# Tuning a minibinder against a Phascolarctobacterium esterase domain protein

The target is an SGNH hydrolase-type esterase domain-containing protein from Phascolarctobacterium.

Target sequence: MRTVACFGDSLIFGFPYGPKESWIAEVEAETGVTMLNYGVCGDCCDDIVYRLKNMYLPEQVEAVLFWGGANDILNGRPQGFVIDDLKRAAEFCAAKKWPLAFVLPLFSADDDFNARAELLRRRMQLEFSGKVFLLDLQEAVGETDRELQAAYFDGIHPTIATYKKLGMCASQLLAGWLKGE

Starting minibinder: NRLYDEFEDLFEKVLKRGSIDKSERQRLNELIFELMKEYREGRSDSGFSMSDLKKYMRLLFKFRII

Backbone model:
């Protein structure tokens, strides 16, 4: 069985419901892969990279899944700094010979956020396509204003139903990556 | 409720100062999570409901607590 360390913010943690309702718990249930939850609410990408590089991880960890960017957008961090943080994560994982997946930013219910999320998505695709597995969960939350408002209880944090949809979507999209393909 | 009193004391300190350090952010997040869990499970009258979360939402985002 493969063990993946999942680093990120509230969207990995499963806020407000907690790790049992996080979408990575659904991935574990669907695939049988151990999905360790290292989400910390409020973290920007530099915070997440710091934890990735400095945390003691169980020796069973074989891969990393990394989801950051939402708090960077909310806090106006220059996206060049965000890309540099992601490059540091990728360099660290490569040195460890850990496969790495980045989750692409999701749209929220806010148009200004979404404009920045779209830009960050495109910069990540430019920088990392063919180098790092890019997980796109956008279909689980939709794209129309109606869909996006329904996906989140506060415009950015998923409902419990949306966490389940994210997990089901991710389980399908990660299947090849989790097998080492 | 001791957890709620701790939350209010710490959050008010952060609001008056206008800044937050990493340990304060982590502790406030832990308090919110535990209080919401207690409320959701019906174990405390003074828990932190979804309505309470929405009331503080803008400030919690501003300080990166959630």

All structures and binding outcomes here are computer predictions, not measurements.

## 1. M50F

With M50F in place, predicted binding is about the same as for the starting design. M50, in the binder's third helix, lies against target P16 and F153. Phenylalanine keeps these partners and also reaches target Y17, apparently to little benefit. M50 stays.

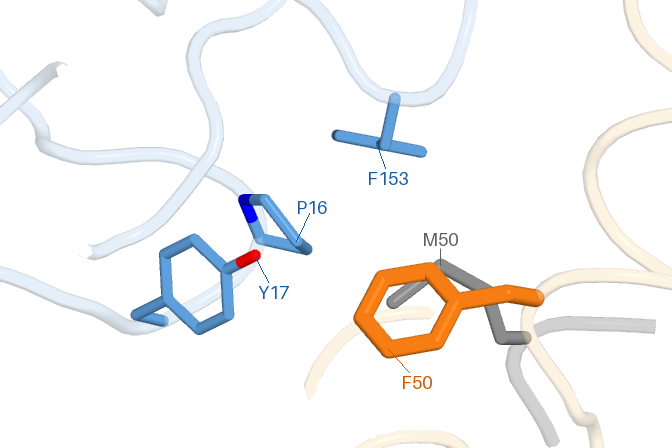
M50F beside target P16, Y17 and F153, with the old side chain gray, the new one orange and target residues blue. The close-ups each come from a single predicted structure, whose polar contacts are dashed; the text follows the consensus of the predictions, so the two can differ.

## 2. M57W

In terms of predicted binding, M57W is an improvement over the starting design. Methionine at this third-helix position touches only target D154. Tryptophan adds packing against target F15 and F153 and hydrogen-bonds to D154. Its indole offers both a broad aromatic face and an NH donor, which plausibly suits this mixed patch.

Other contacts adjust: target F153 trades binder M50 for M36, binder L53 leaves target F15, and binder R40 moves its hydrogen bond from the backbone of target Y17 to that of P16. W57 is carried forward.

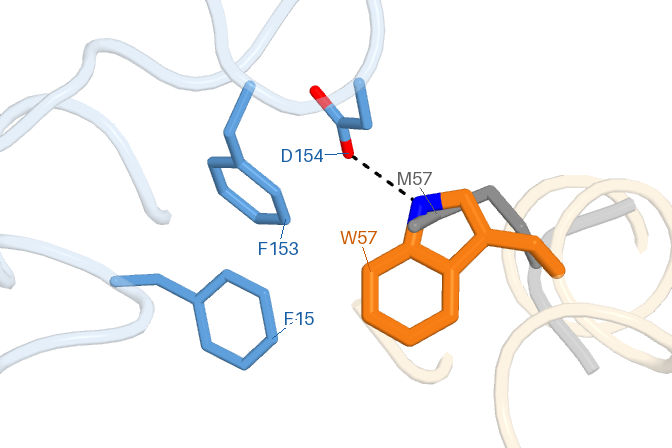
M57W with target F15, F153 and D154.

## 3. I66V

I66V is likely detrimental to binding, relative to the best design so far. I66, the binder's last residue, rests on target F15 and H157. Valine is one carbon shorter and may fill that space less well, but the mutant's placement is too uncertain to tell. I66 stays.

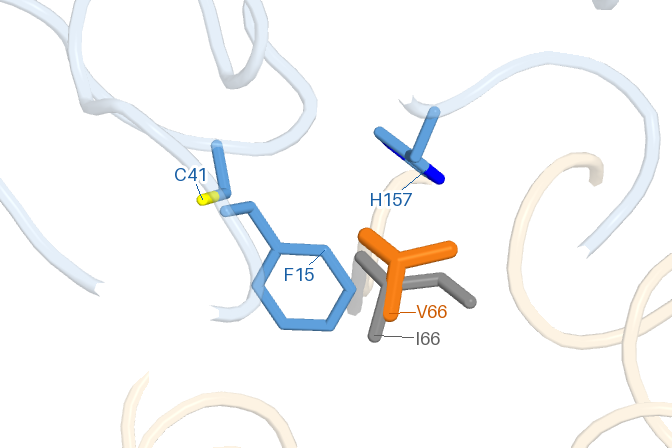
I66V with target F15, C41 and H157.

## 4. R64V

With R64V in place, predicted binding is much weaker. From the binder's terminal loop, R64 forms a salt bridge with target D47, hydrogen-bonds to the backbone of target G42, and touches G42 and N75. Valine has no charge or side-chain donor, which probably matters in this arrangement. No reliable complex emerges, and R64 is retained.

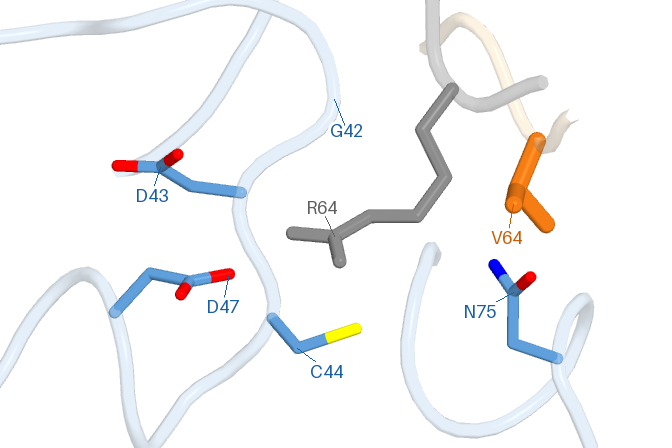
R64V laid onto the earlier design's pose, with target G42, D43, C44, D47 and N75.

## 5. I32V

For predicted binding, I32V is a step forward. Both isoleucine and valine at this second-helix position pack against target F15, so the contacts do not explain the gain. The best design so far now carries I32V + M57W.

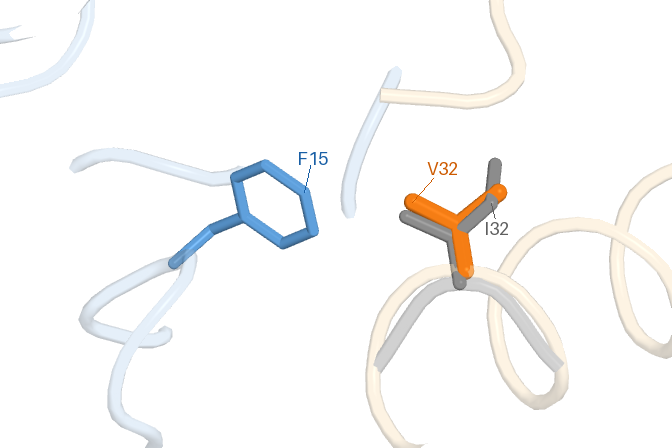
I32V next to target F15.

## 6. I66V

I66V, now alongside V32, is again likely detrimental to binding. This time the model places valine against target F15 and H157, the same partners isoleucine has. The shorter side chain may fit them less snugly, though the contacts show no difference. I66 remains.

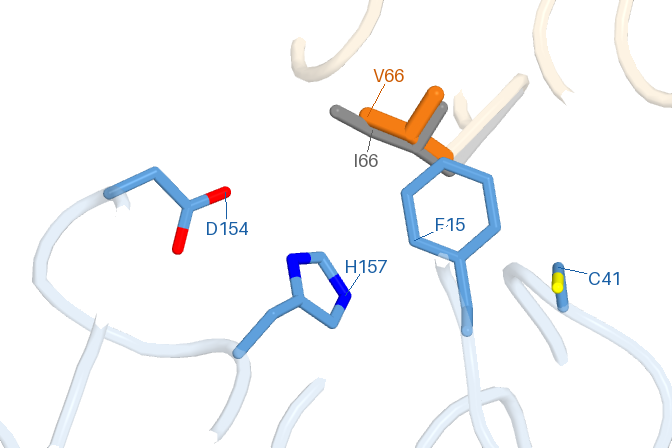
I66V with target F15, C41, D154 and H157.

## 7. M36V

With M36V in place, predicted binding is far weaker. M36, in the second helix, spans target P16 and F153. Valine reaches only P16, and binder R40 also loses its hydrogen bond to that residue's backbone. Methionine's length and flexibility seem to matter here, so it is kept.

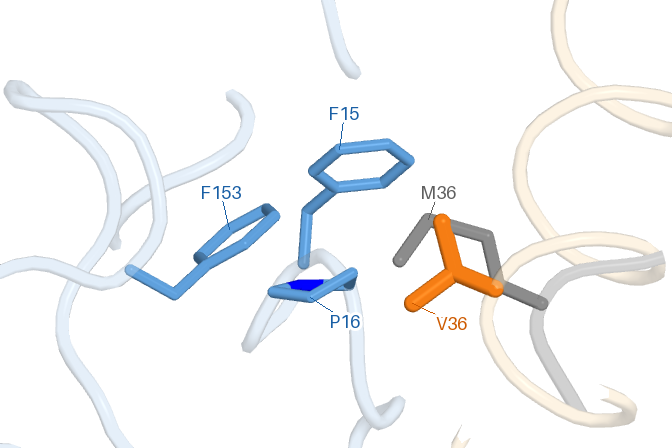
M36V with target F15, P16 and F153.

## 8. W57E

In terms of predicted binding, W57E is a large step backward, and the model cannot settle on a complex. Glutamate removes the ring that packs against target F15 and F153. It also puts a negative charge where tryptophan donates a hydrogen bond to target D154, so repulsion may add to the loss. W57 stays.

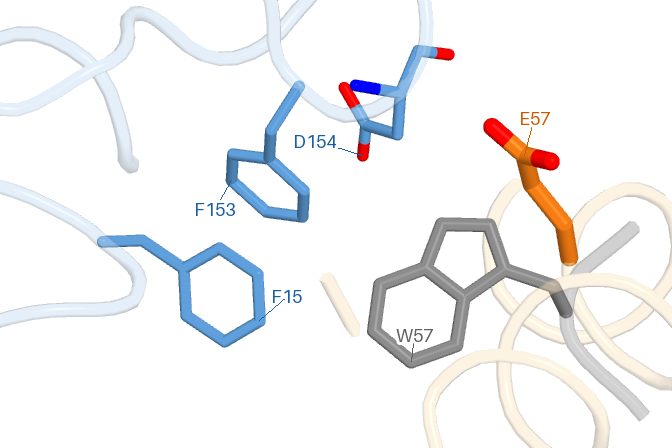
W57E with target F15, F153 and D154.

## 9. I66Y

I66Y is likely very detrimental to binding, and it leaves the binder without a dependable placement. Tyrosine is bulkier and more polar than the isoleucine lying on target F15 and H157. Since valine also fares worse, this spot seems to favor an intermediate size. I66 is kept.

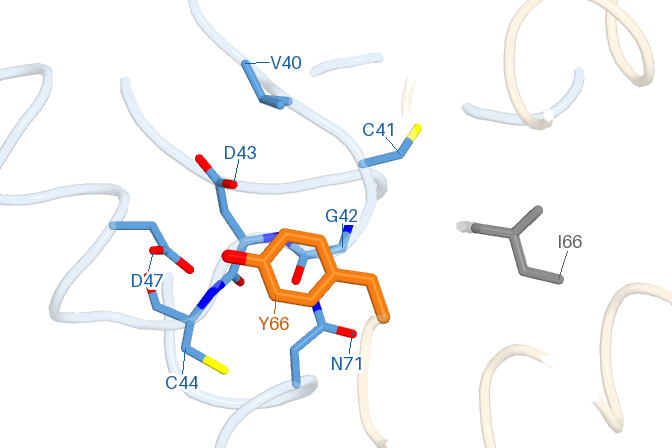
I66Y laid onto the earlier design's pose, with target V40, C41, G42, D43, C44, D47 and N71.

## 10. V32Q

With V32Q in place, predicted binding is much weaker and the complex is uncertain. Glutamine brings a longer, polar side chain to the spot where valine meets target F15. That ring probably prefers a compact nonpolar neighbor, consistent with valine also outperforming isoleucine. V32 remains.

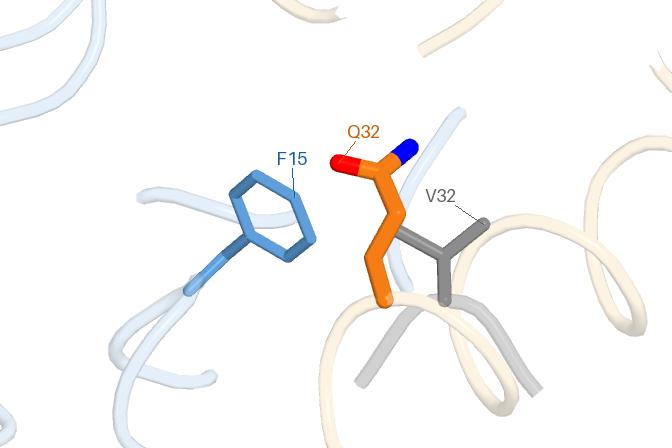
V32Q next to target F15.

## 11. R40H

For predicted binding, R40H is a major setback. R40, in the second helix, lies along target Y17 and hydrogen-bonds to the backbone of target P16. Histidine is shorter and mostly uncharged, so it may be unable to do both, although no trustworthy pose is available to check. R40 stays.

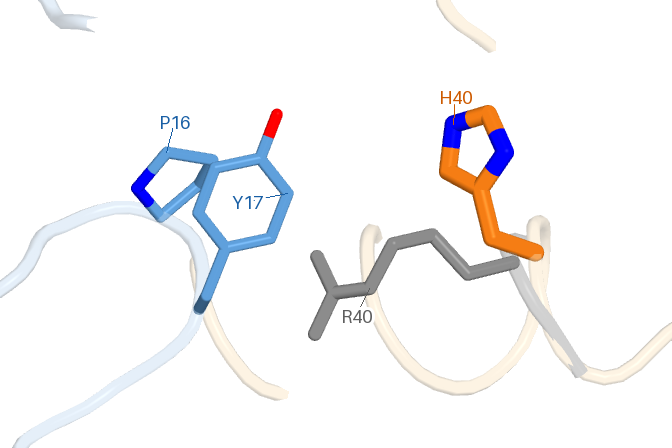
R40H laid onto the earlier design's pose, with target P16 and Y17.

## 12. N29Y

N29Y is likely highly beneficial for binding. Asparagine at this second-helix position touches only target C41, whereas tyrosine packs against target F15, C41, G42 and H157. The large ring appears to fill space that asparagine leaves open.

The binder also shifts on the target. Binder K22 and R40 gain salt bridges with target D47 and E21, respectively, and binder M36 reaches target Y17. Meanwhile, binder F33 leaves target P16, R40 gives up its hydrogen bond to P16, and binder W57 leaves target F153. The gain may therefore reflect both the ring and the new seating. The best design so far becomes N29Y + I32V + M57W.

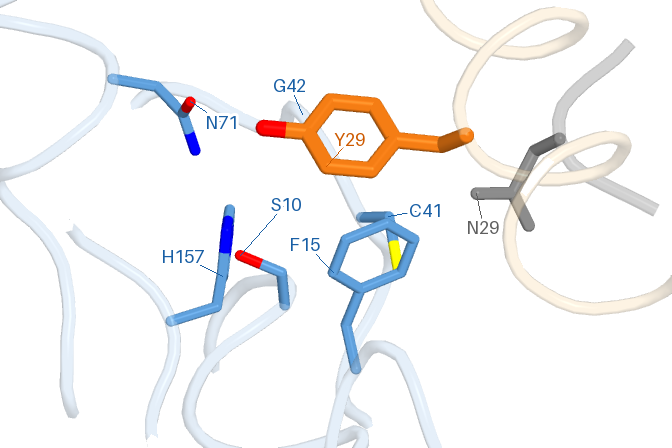
N29Y with target S10, F15, C41, G42, N71 and H157.

## 13. Y29M

With Y29M in place, predicted binding is weaker. Methionine still touches target F15 and C41 but misses G42 and H157. Binder Q26 picks up contact with target G42 and hydrogen bonds to D43 and the C41 backbone, while binder R40 and F61 lose their packing on target Y17 and L74, respectively. A flexible chain seems an incomplete substitute for the broad ring, and Y29 is kept.

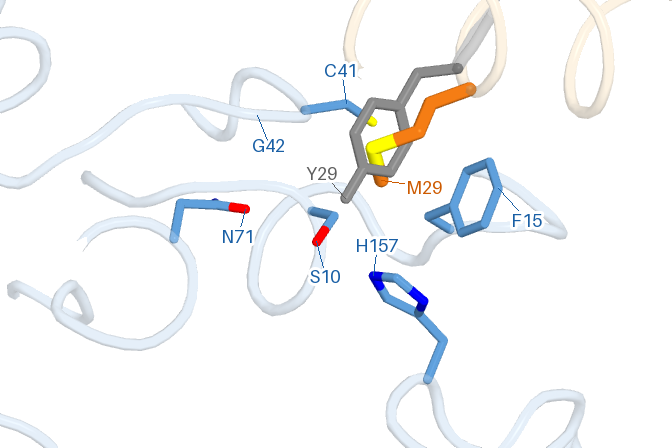
Y29M with target S10, F15, C41, G42, N71 and H157.

## 14. M36V

In terms of predicted binding, M36V is once more a large step backward, this time with no reliable complex. In the shifted pose, M36 covers target P16, Y17 and F153. Short, branched valine presumably cannot span them. M36 stays.

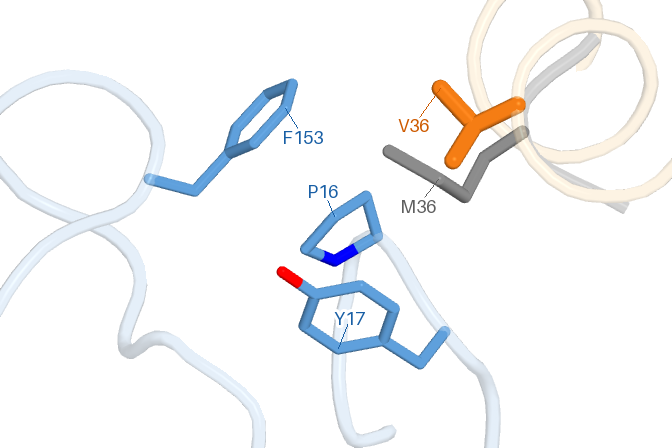
M36V laid onto the earlier design's pose, with target P16, Y17 and F153.

## 15. F33V

F33V is likely very detrimental to binding. From the second helix, F33 lies across target F13, Y17 and G18. A flat ring can pack against aromatic residues and approach closely over a glycine, and valine probably leaves much of this surface uncovered. The mutant's pose is uncertain, and F33 is retained.

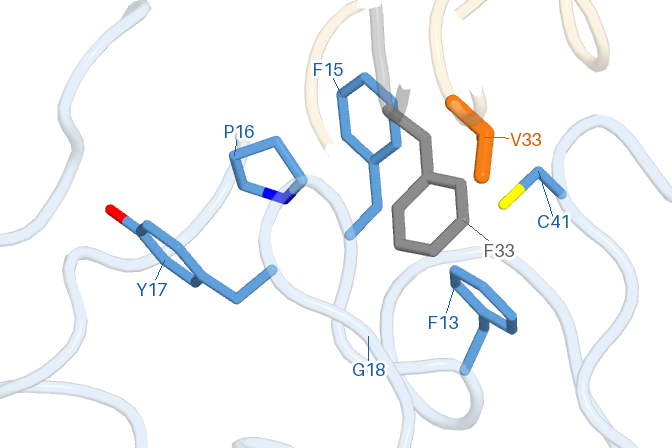
F33V with target F13, F15, P16, Y17, G18 and C41.

## 16. R64Q

With R64Q in place, predicted binding is about the same. In the current pose, R64 forms a salt bridge with target D112 but also sits near the positively charged target R116. Glutamine makes no lasting target contact, and binder R58 gains a hydrogen bond to the backbone of target F153.

Losing an attraction and a repulsion together may roughly cancel. When R64V was tested, arginine had a different job, pairing with target D47, which binder K22 now does. Both the pose and the replacement differ, however, so neither alone can be credited for the contrast. R64 stays.

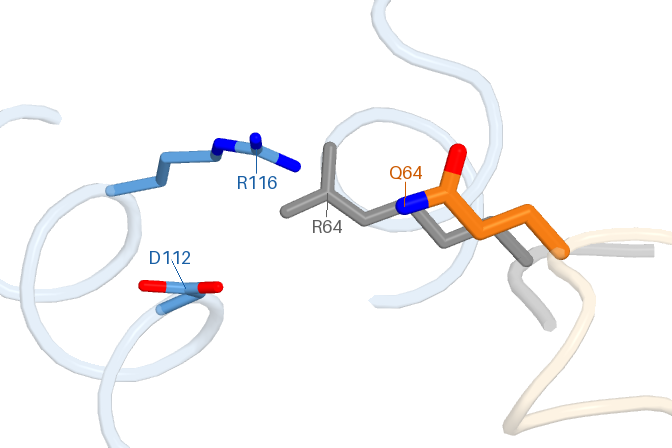
R64Q with target D112 and R116.

## 17. F61V

For predicted binding, F61V is a severe loss, and the model finds no convincing placement. F61, in the third helix, packs against target L74, I156 and H157. Valine is also hydrophobic but probably too small to bridge them. F61 is kept.

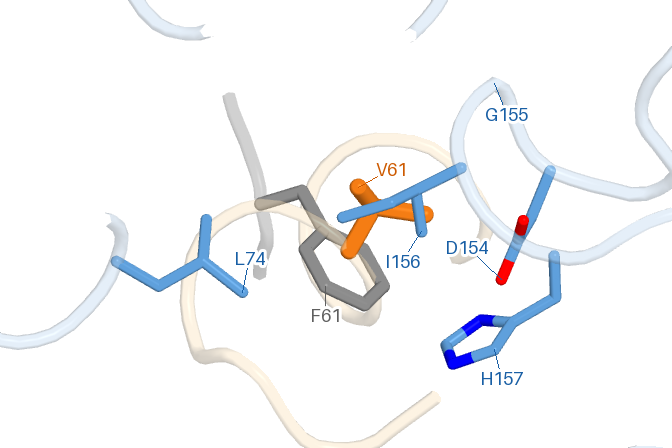
F61V laid onto the earlier design's pose, with target L74, D154, G155, I156 and H157.

## What the predictions favor

The best design overall is N29Y + I32V + M57W. Its interface is modelled with confidence, and it is predicted to bind far better than the starting design.

Final minibinder: NRLYDEFEDLFEKVLKRGSIDKSERQRLYELVFELMKEYREGRSDSGFSMSDLKKYWRLLFKFRII

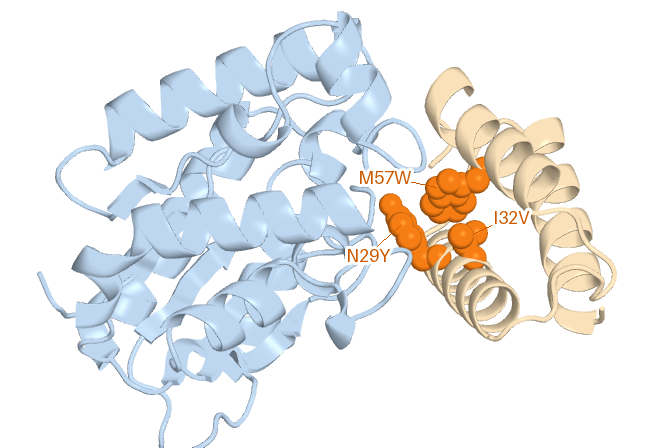
The final complex, with the target pale blue, the binder pale orange and side chains that differ from the start as orange spheres.

The predictions favor broad rings on the binder's second and third helices, packed mainly against the target's loops. Binder Y29 covers target F15, C41, G42 and H157, and binder F33 covers target F13, Y17 and G18. Binder F61 spans target L74, I156 and H157, while binder W57 combines packing on target F15 with a hydrogen bond to D154.

Between the rings, side-chain size matters. Binder position 32 favors compact, nonpolar valine against target F15, and position 36 favors long methionine across target P16, Y17 and F153. Isoleucine is preferred at position 66 in the earlier pose, though it is not among the final interface contacts.

Among the charged positions, the predictions favor arginine over histidine at binder position 40, which in the final pose lies on target Y17 and pairs with E21. Binder K22 pairs with target D47 but was never varied. Position 64 tolerates glutamine in the final pose, and position 50 tolerated phenylalanine in the starting one.

The predictions argue against shrinking binder positions 33, 36 or 61 to valine, giving up the ring at 29, placing polar glutamine at 32, or setting a negative charge at 57 beside target D154.